# A minibinder against a Nitrospirota nucleotidyltransferase domain

The binder covers a mixed surface: a loop rich in small and polar residues, an acidic stretch, and helices bearing aromatic side chains. This surface belongs to a polymerase beta nucleotidyltransferase domain-containing protein from unclassified Nitrospirota. All structures and binding outcomes here are computed rather than measured.

Target sequence: MLRTTRRERIKSLAEDFNLDLIILFRMESKGLSCKKNDIDIAVRCNKKECDTHWDRGLVKAMADIFNNSRIALYQINEADPFLLFEIAYDGVPIYEKTQETYAAFQAWALDKFKKAEATLKQAQAMARL

Starting binder, a helical protein of 82 residues: MNIVELLLLRLAQLGIPYLERFIERNLEKVRRDPDDEELQAEVLDAMYKALQRIRRVATGEMRRAIEELMEDIKRVYEKYYA

The two are predicted to dock like this:
């Protein structure tokens, strides 16, 4: 009855890994691997630079919290605008450092997507000429 | 040159401006660990996913070029890494 809740464990994990946002979402782009992930998680790191060791430790910690080893982890800091759109469209924040963190991310991600879509359409039109 | 490197360079040749960091990062990974087959499979899968997302909004020649690259990535993945 007095066990640490999943919410509390996620908060501690975010503090340990210096994250300001953790989002649960459903990846629609499935790729080539027949090995499917049960849980898609996007994270945003506050640090200027996140190294490879940081990523591996985070995945293991998340797997422990969710009791599920089939976790795909996506770094928001490195995501292209179309991936940002997939995260923001139906994502559910499971941790945000402040009350407004997710809403600000969502607005920013949708704006980045709109600009990227427009840029791609321009590039395609120029290629035809 | 590694086949995955070649495919990443072909992706760069498509001229999709917001993928530069993705391409640079994955080239560094493949070059650092050229014999890591699990890493190479992951890079191919990541490229395929990125192209799936872009294909949704691409048209004309760009879309066809994306589909051709996706097909080649899939063939390499299935032949050497599946």
């Amino acid at each position: 009855m007095l066990r640490t809740t999943r919410r509390e464990r996620i908060k501690s994990l975010a503090e340990d890994f210096n994250l300001d946002l953790i989002i649960l979402f459903r990846m629609e782009s499935k790729g080539l691997s027949c090995k499917k992930n049960d849980i898609d998680i996007a994270v945003r790191c506050n640090k200027k630079e996140c190294d490879t060791h940081w990523d591996r430790g985070l995945v293991k910690a998340m797997a422990d919290i969710f009791n599920n080893s089939r976790i795909a982890l996506y770094q928001i800091n490195e995501a292209d605008p179309f991936l940002l759109f997939e995260i923001a469209y139906d994502g559910v924040p499971i941790y945000e450092k402040t009350q407004e963190t997710y809403a600000a991310f969502q607005a920013w991600a949708l704006d980045k997507f709109k600009k990227a879509e427009a840029t791609l359409k321009q590039a395609q039109a120029m290629a035809r000429l | 040159m590694n086949i995955v490197e070649l495919l990443l360079l072909r992706l760069a040749q498509l001229g999709i401006p917001y993928l530069e960091r993705f391409i640079e990062r994955n080239l560094e990974k493949v070059r650092r660990d050229p014999d890591d087959e699990e890493l190479q499979a992951e890079v191919l899968d990541a490229m395929y996913k990125a192209l799936q997302r872009i294909r949704r909004v691409a048209t004309g020649e760009m879309r066809r070029a994306i589909e051709e690259l996706m097909e080649d990535i899939k063939r390499v993945y299935e032949k050497y890494y599946a």

Every substitution is in the binder. Each candidate is built on, and compared with, the parent sequence, meaning the best design so far.

## The binder's central helix and its neighbor

Introducing R56Y+Y77F is predicted to lower binding to the target. R56, in helix 3, forms a salt bridge with target E86, whereas the uncharged tyrosine finds no lasting partner. In helix 4, F77 keeps the contact with target L32 and adds S33. The lost charge pair is a plausible cause, though neither substitution is tested alone.

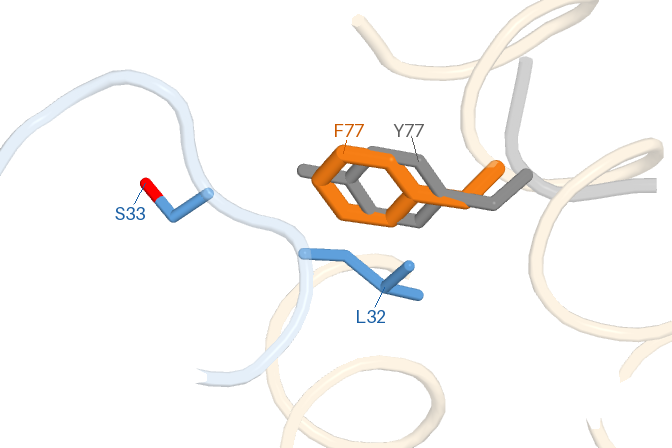
Y77F beside target L32 and S33, with the old side chain gray, the new one orange and target residues blue. Dashes in these pictures mark polar contacts in a single prediction; the description keeps to bonds found in a majority of the models.

For Y48A+R53H, the computed result is a loss relative to the parent sequence. Y48 lies against target G31 and L32, while R53 pairs with target D80 and touches F82, L83 and E86. Shortening both helix 3 residues plausibly removes much of that support, but the model cannot place this binder reliably, so its new contacts are unknown.

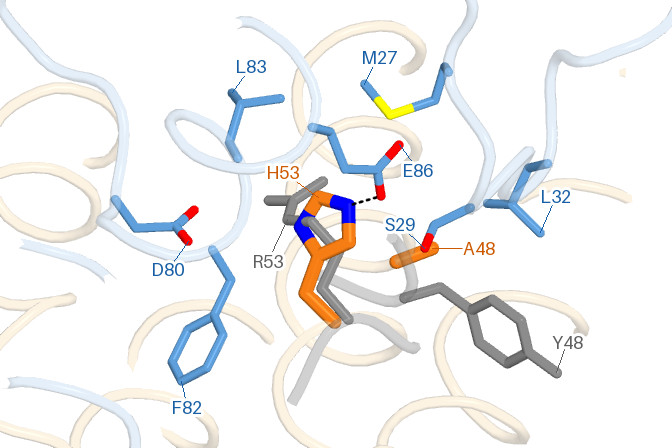
R53H and Y48A with target residues including L32, D80, F82 and E86.

## Helix 2 and the far end of helix 3

The L19A+T59D candidate is predicted to bind about as tightly as the parent sequence. Alanine gives up the contact that L19, in helix 2, makes with target D80. In the loop after helix 3, D59 keeps the backbone hydrogen bond to target Q124 and adds another, while binder R53 gains one to target S29. These changes may cancel or each matter little, and the parent stays.

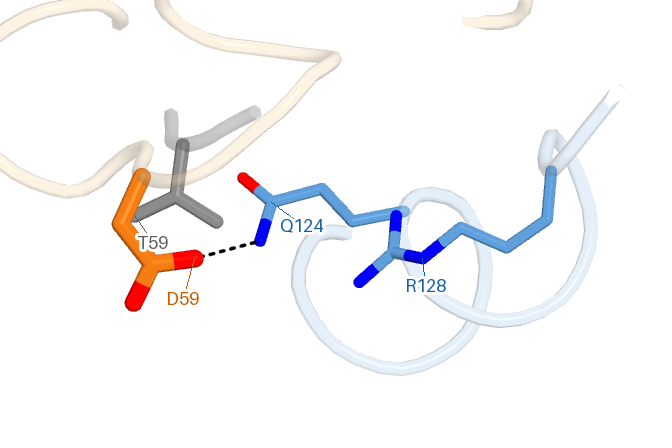
T59D near target Q124 and R128.

R21K, compared with the parent sequence, is predicted to preserve affinity. Lysine retains the positive charge but loses the salt bridge to target E78. That bridge appears dispensable, perhaps because R25, one turn along helix 2, also pairs with E78 in the parent. The substitution is not kept.

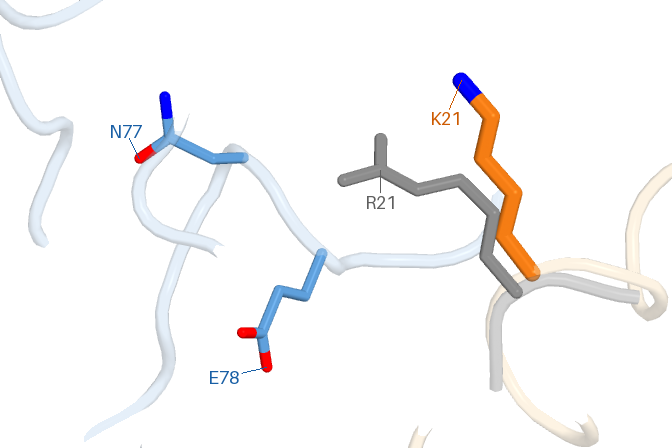
R21K near target N77 and E78.

The binder bearing Y18V is expected to stick about as well as the parent sequence. Y18, in helix 2, rests on target P81 and A116, and valine touches both, plus F82. A small nonpolar side chain seems sufficient here, but it offers no advantage, so tyrosine remains.

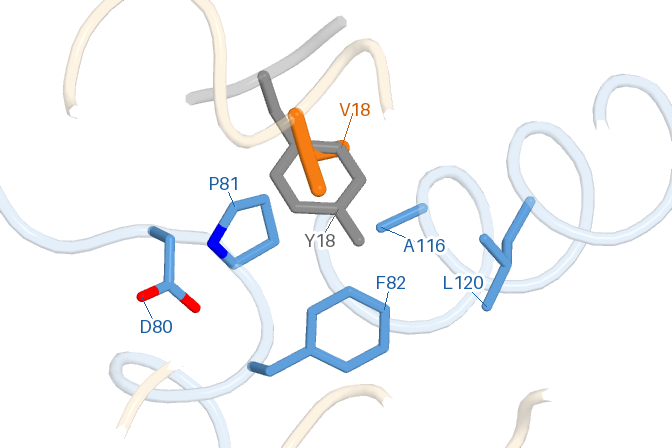
Y18V among target P81, F82 and A116.

Introducing V57W+T59E is predicted to raise binding. At the end of helix 3, V57 touches target F82 and E117, while the broad tryptophan ring contacts F82 and F113. E59 retains the backbone hydrogen bond to target Q124, and binder Y18, R53 and M62 gain contacts. Aromatic packing is an attractive explanation, although the substitutions are not separated. Both enter the parent sequence.

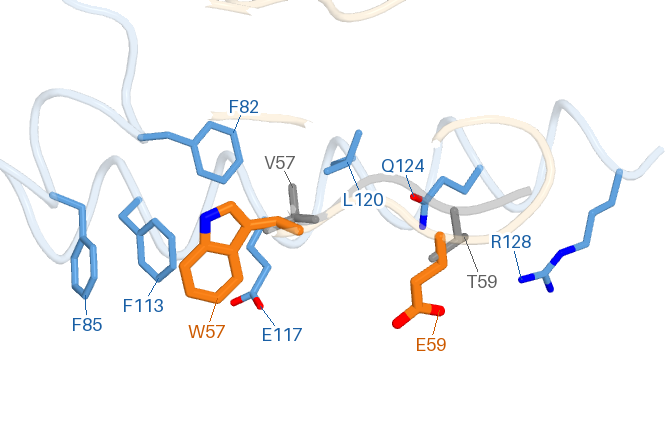
V57W and T59E with target residues including F82, F113, E117 and Q124.

## Along the target's S29–S33 loop

Binding of the D45H candidate is modelled as a loss relative to the parent sequence. D45, in helix 3, hydrogen-bonds to the backbone of target L32 and S33, a role that suits a carboxylate, which readily accepts bonds from backbone NH groups. Histidine merely leans on G31 and L32, and binder R53 loses its bond to target S29. Touching this loop seems a poor replacement for bonding to it.

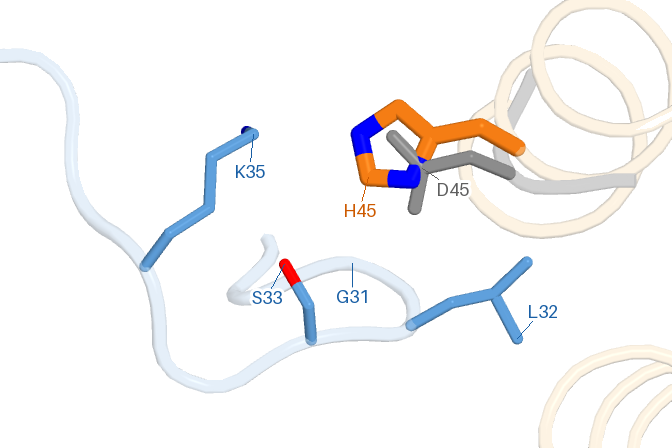
D45H beside target G31, L32 and S33.

D45S+K49T likely binds more loosely than the parent sequence, according to the model. Serine is polar but short, and it only grazes target L32, without the aspartate's hydrogen bonds. One turn away, K49 stretches along target S29, K30 and G31, whereas threonine reaches only S29. Either loss could contribute.

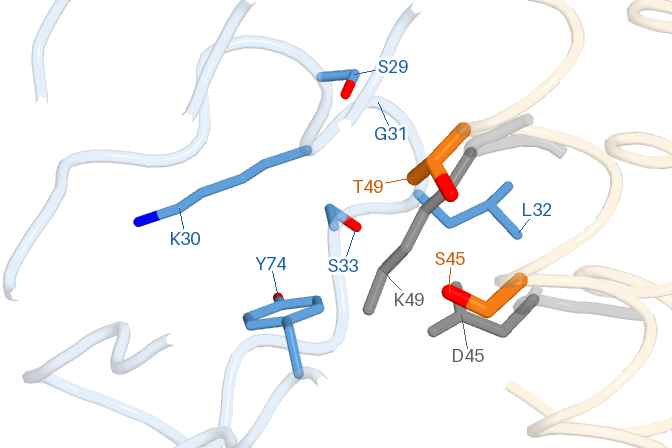
K49T and D45S along the target loop from S29 to S33.

Q52W+A58I, compared with the parent sequence, is predicted to reduce affinity. The amide of Q52, in helix 3, hydrogen-bonds to the backbone of target K30 and G31, but tryptophan keeps only the contact with S29. In the binder's following loop, I58 presses against target L120 and Q124, which alanine scarcely reaches. That extra packing may be unable to offset the missing bonds.

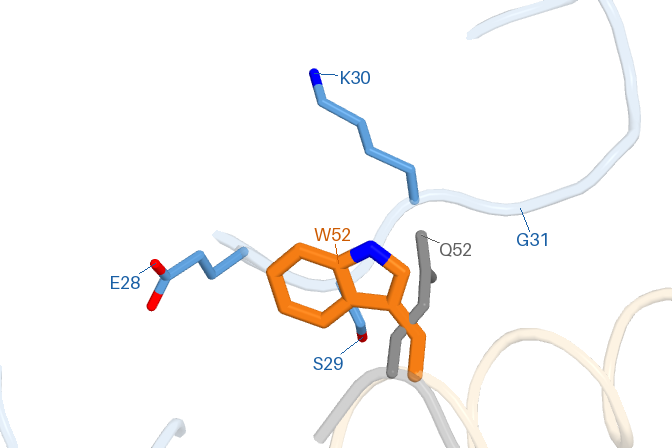
Q52W beside target S29, K30 and G31.

The binder bearing D45L+A50S is expected to stick less well than the parent sequence. Leucine is roughly the size of aspartate and touches target L32, but its side chain cannot hydrogen-bond. S50, like the alanine it replaces, only brushes target D80. Every replacement tried for D45 loses the backbone bonds, which suggests a shared cause for these weaker predictions.

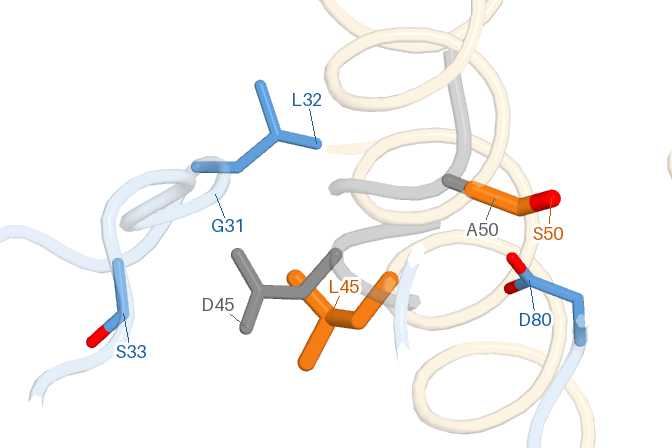
D45L and A50S near target L32, S33 and D80.

## Around the target's F82 and L120, and along the binder's helix 4

Introducing I54A is predicted to raise binding. I54, in helix 3, sits against target F82 and L120, and alanine only skims them. Binder R53 meanwhile shifts its packing from target E86 to D80. The contacts do not readily explain the gain, though a smaller residue might ease crowding near binder W57. I54A joins the parent sequence.

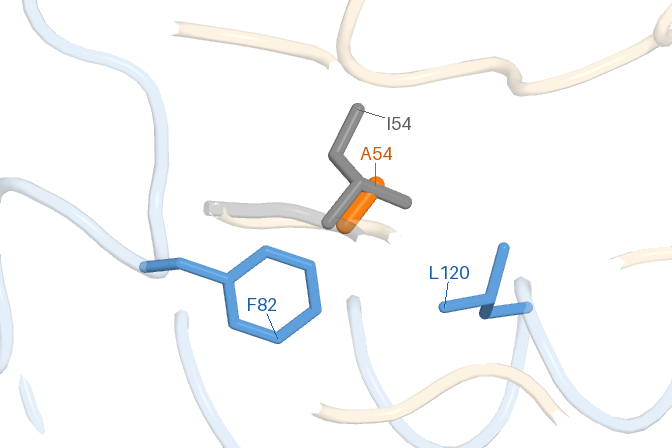
I54A beside target F82 and L120.

For I73V, the computed result is a loss relative to the parent sequence. Both side chains, in helix 4, make only glancing contact with target L32, although binder K49 loses its contact with target K30. The cause is unclear and may lie in the binder's internal packing.

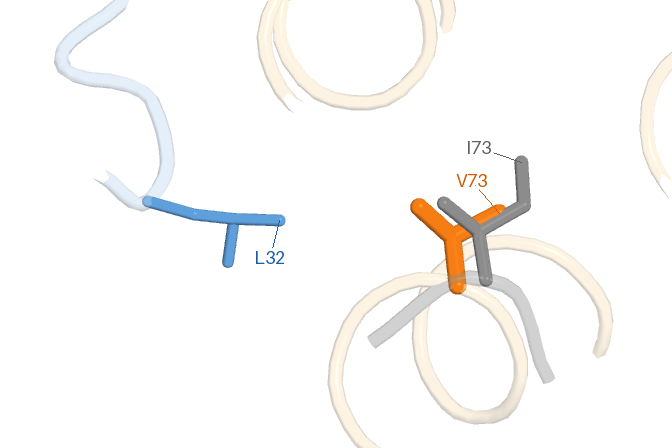
I73V near target L32.

The L14E+L44I+E59Q+E61Q candidate is predicted to bind more loosely than the parent sequence. E14, in helix 1, loses a faint contact with target A123. I44 and Q61 remain as marginal as their predecessors, near target L32 and R128 respectively, and Q59 keeps the backbone bond to target Q124. Removing two negative charges near a basic part of the target could matter, but no substitution can be singled out.

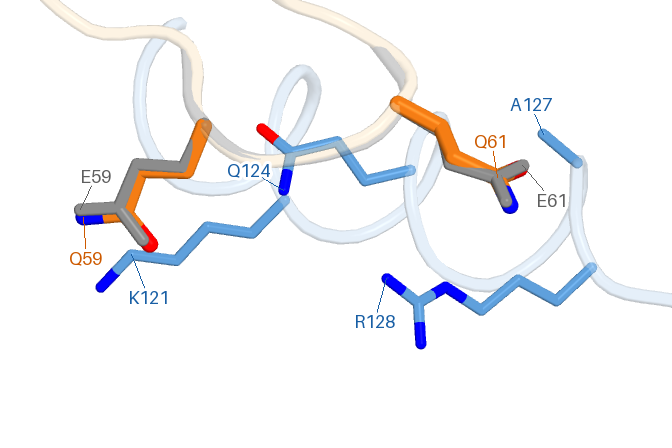
E61Q and E59Q near target K121, Q124 and R128.

M62N, compared with the parent sequence, is predicted to preserve affinity. Early in helix 4, methionine lies against target A123 and Q124. Asparagine instead hydrogen-bonds to the backbone of target L120 and touches M126, while binder E59 gains a salt bridge to target K121. The exchange appears even, and the parent is unchanged.

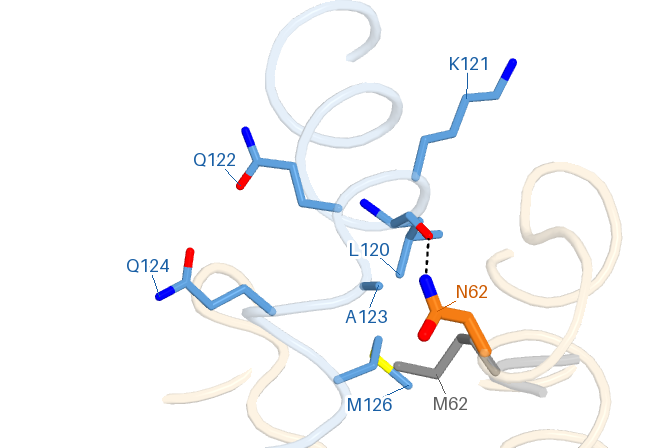
M62N among target L120, A123, Q124 and M126.

The binder bearing I16L+V30I+A50M+M62N is expected to stick better than the parent sequence. L16, in the loop before helix 2, adds target T119 to the existing L120 contact. M50 settles against target D80, which alanine hardly reaches, and N62 again bonds to the L120 backbone. Position 30 stays out of the interface. Since M62N alone is neutral, the gain probably needs one or more of its companions. All four are carried forward.

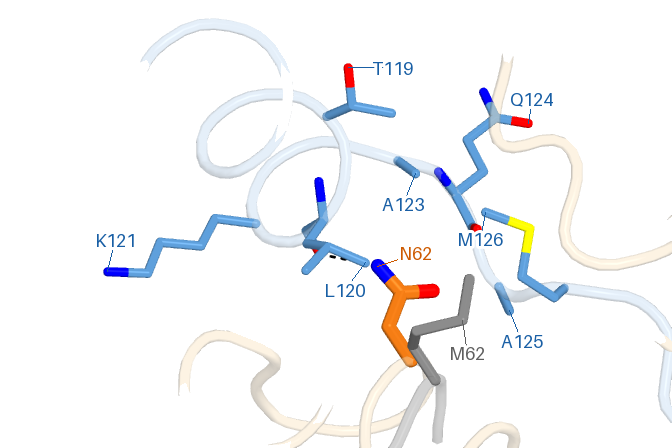
M62N near target L120, A123 and Q124.

Introducing Y18E+E61T+N62L+E68L is predicted to lower binding sharply. E18 gains a hydrogen bond to target T119 but loses the tyrosine's contacts with D80 and F82, and it brings charge to a spot where nonpolar valine is tolerated. L62 trades the backbone bond for packing against target L120 and Q124. T61 touches target A127, L68 makes no lasting contact, and binder R56 loses a salt bridge to target E28. The charge at position 18 is a reasonable suspect, but it is not isolated.

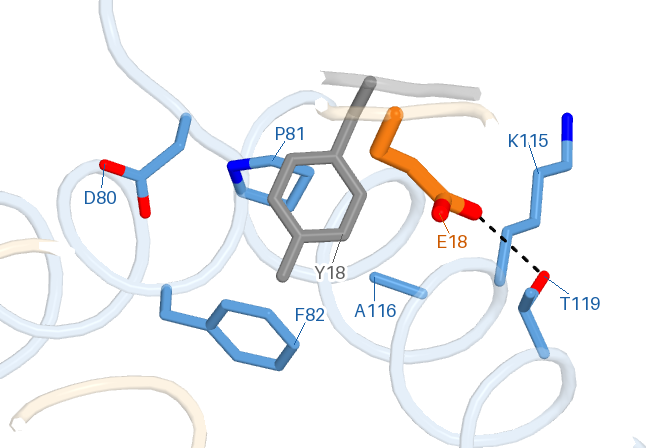
Y18E among target D80, P81, F82, A116 and T119.

## What this target wants from a binder

The best design carries I16L, V30I, A50M, I54A, V57W, T59E and M62N. It has a confidently modelled interface and is predicted to bind far better than the starting binder.

Final sequence: MNIVELLLLRLAQLGLPYLERFIERNLEKIRRDPDDEELQAEVLDAMYKMLQRARRWAEGENRRAIEELMEDIKRVYEKYYA

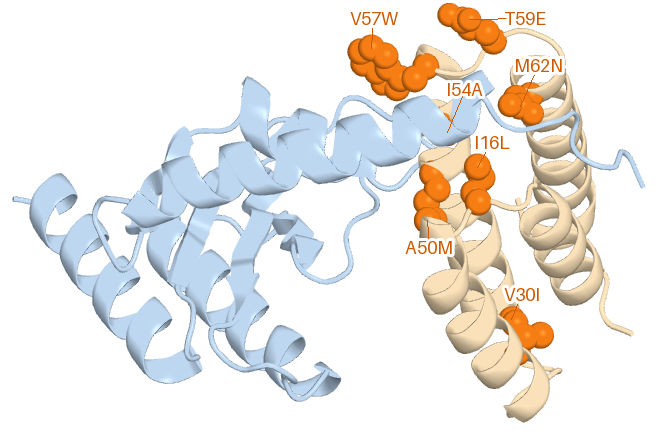
The final complex, with the target pale blue, the binder pale orange and side chains that differ from the start as orange spheres.

The predictions favor a helix 3 that meets two kinds of surface. Toward the target's S29–S33 loop, it carries backbone hydrogen-bond partners, D45 and Q52, supported by the large side chains of Y48 and K49. Toward the target's aromatic patch, it carries a broad ring, W57, touching F82, F85 and F113, with a small residue at nearby position 54. Binder R25, R53 and R56 supply positive charge to target E78, D80 and E28, respectively.

Around this center, the favored design places hydrophobic L16 against target T119 and L120, Y18 over P81 and A116, and M50 against D80. Position 18 also accepts valine, position 62 accepts methionine or asparagine, and the salt bridge from R21 seems optional.

The predictions argue against giving up the hydrogen bonds to the loop backbone, restoring isoleucine at position 54, or trimming I73. More tentatively, because the evidence comes from combined substitutions, they discourage shortening Y48, K49 or R53, removing the charge of R56, or placing an acid at position 18.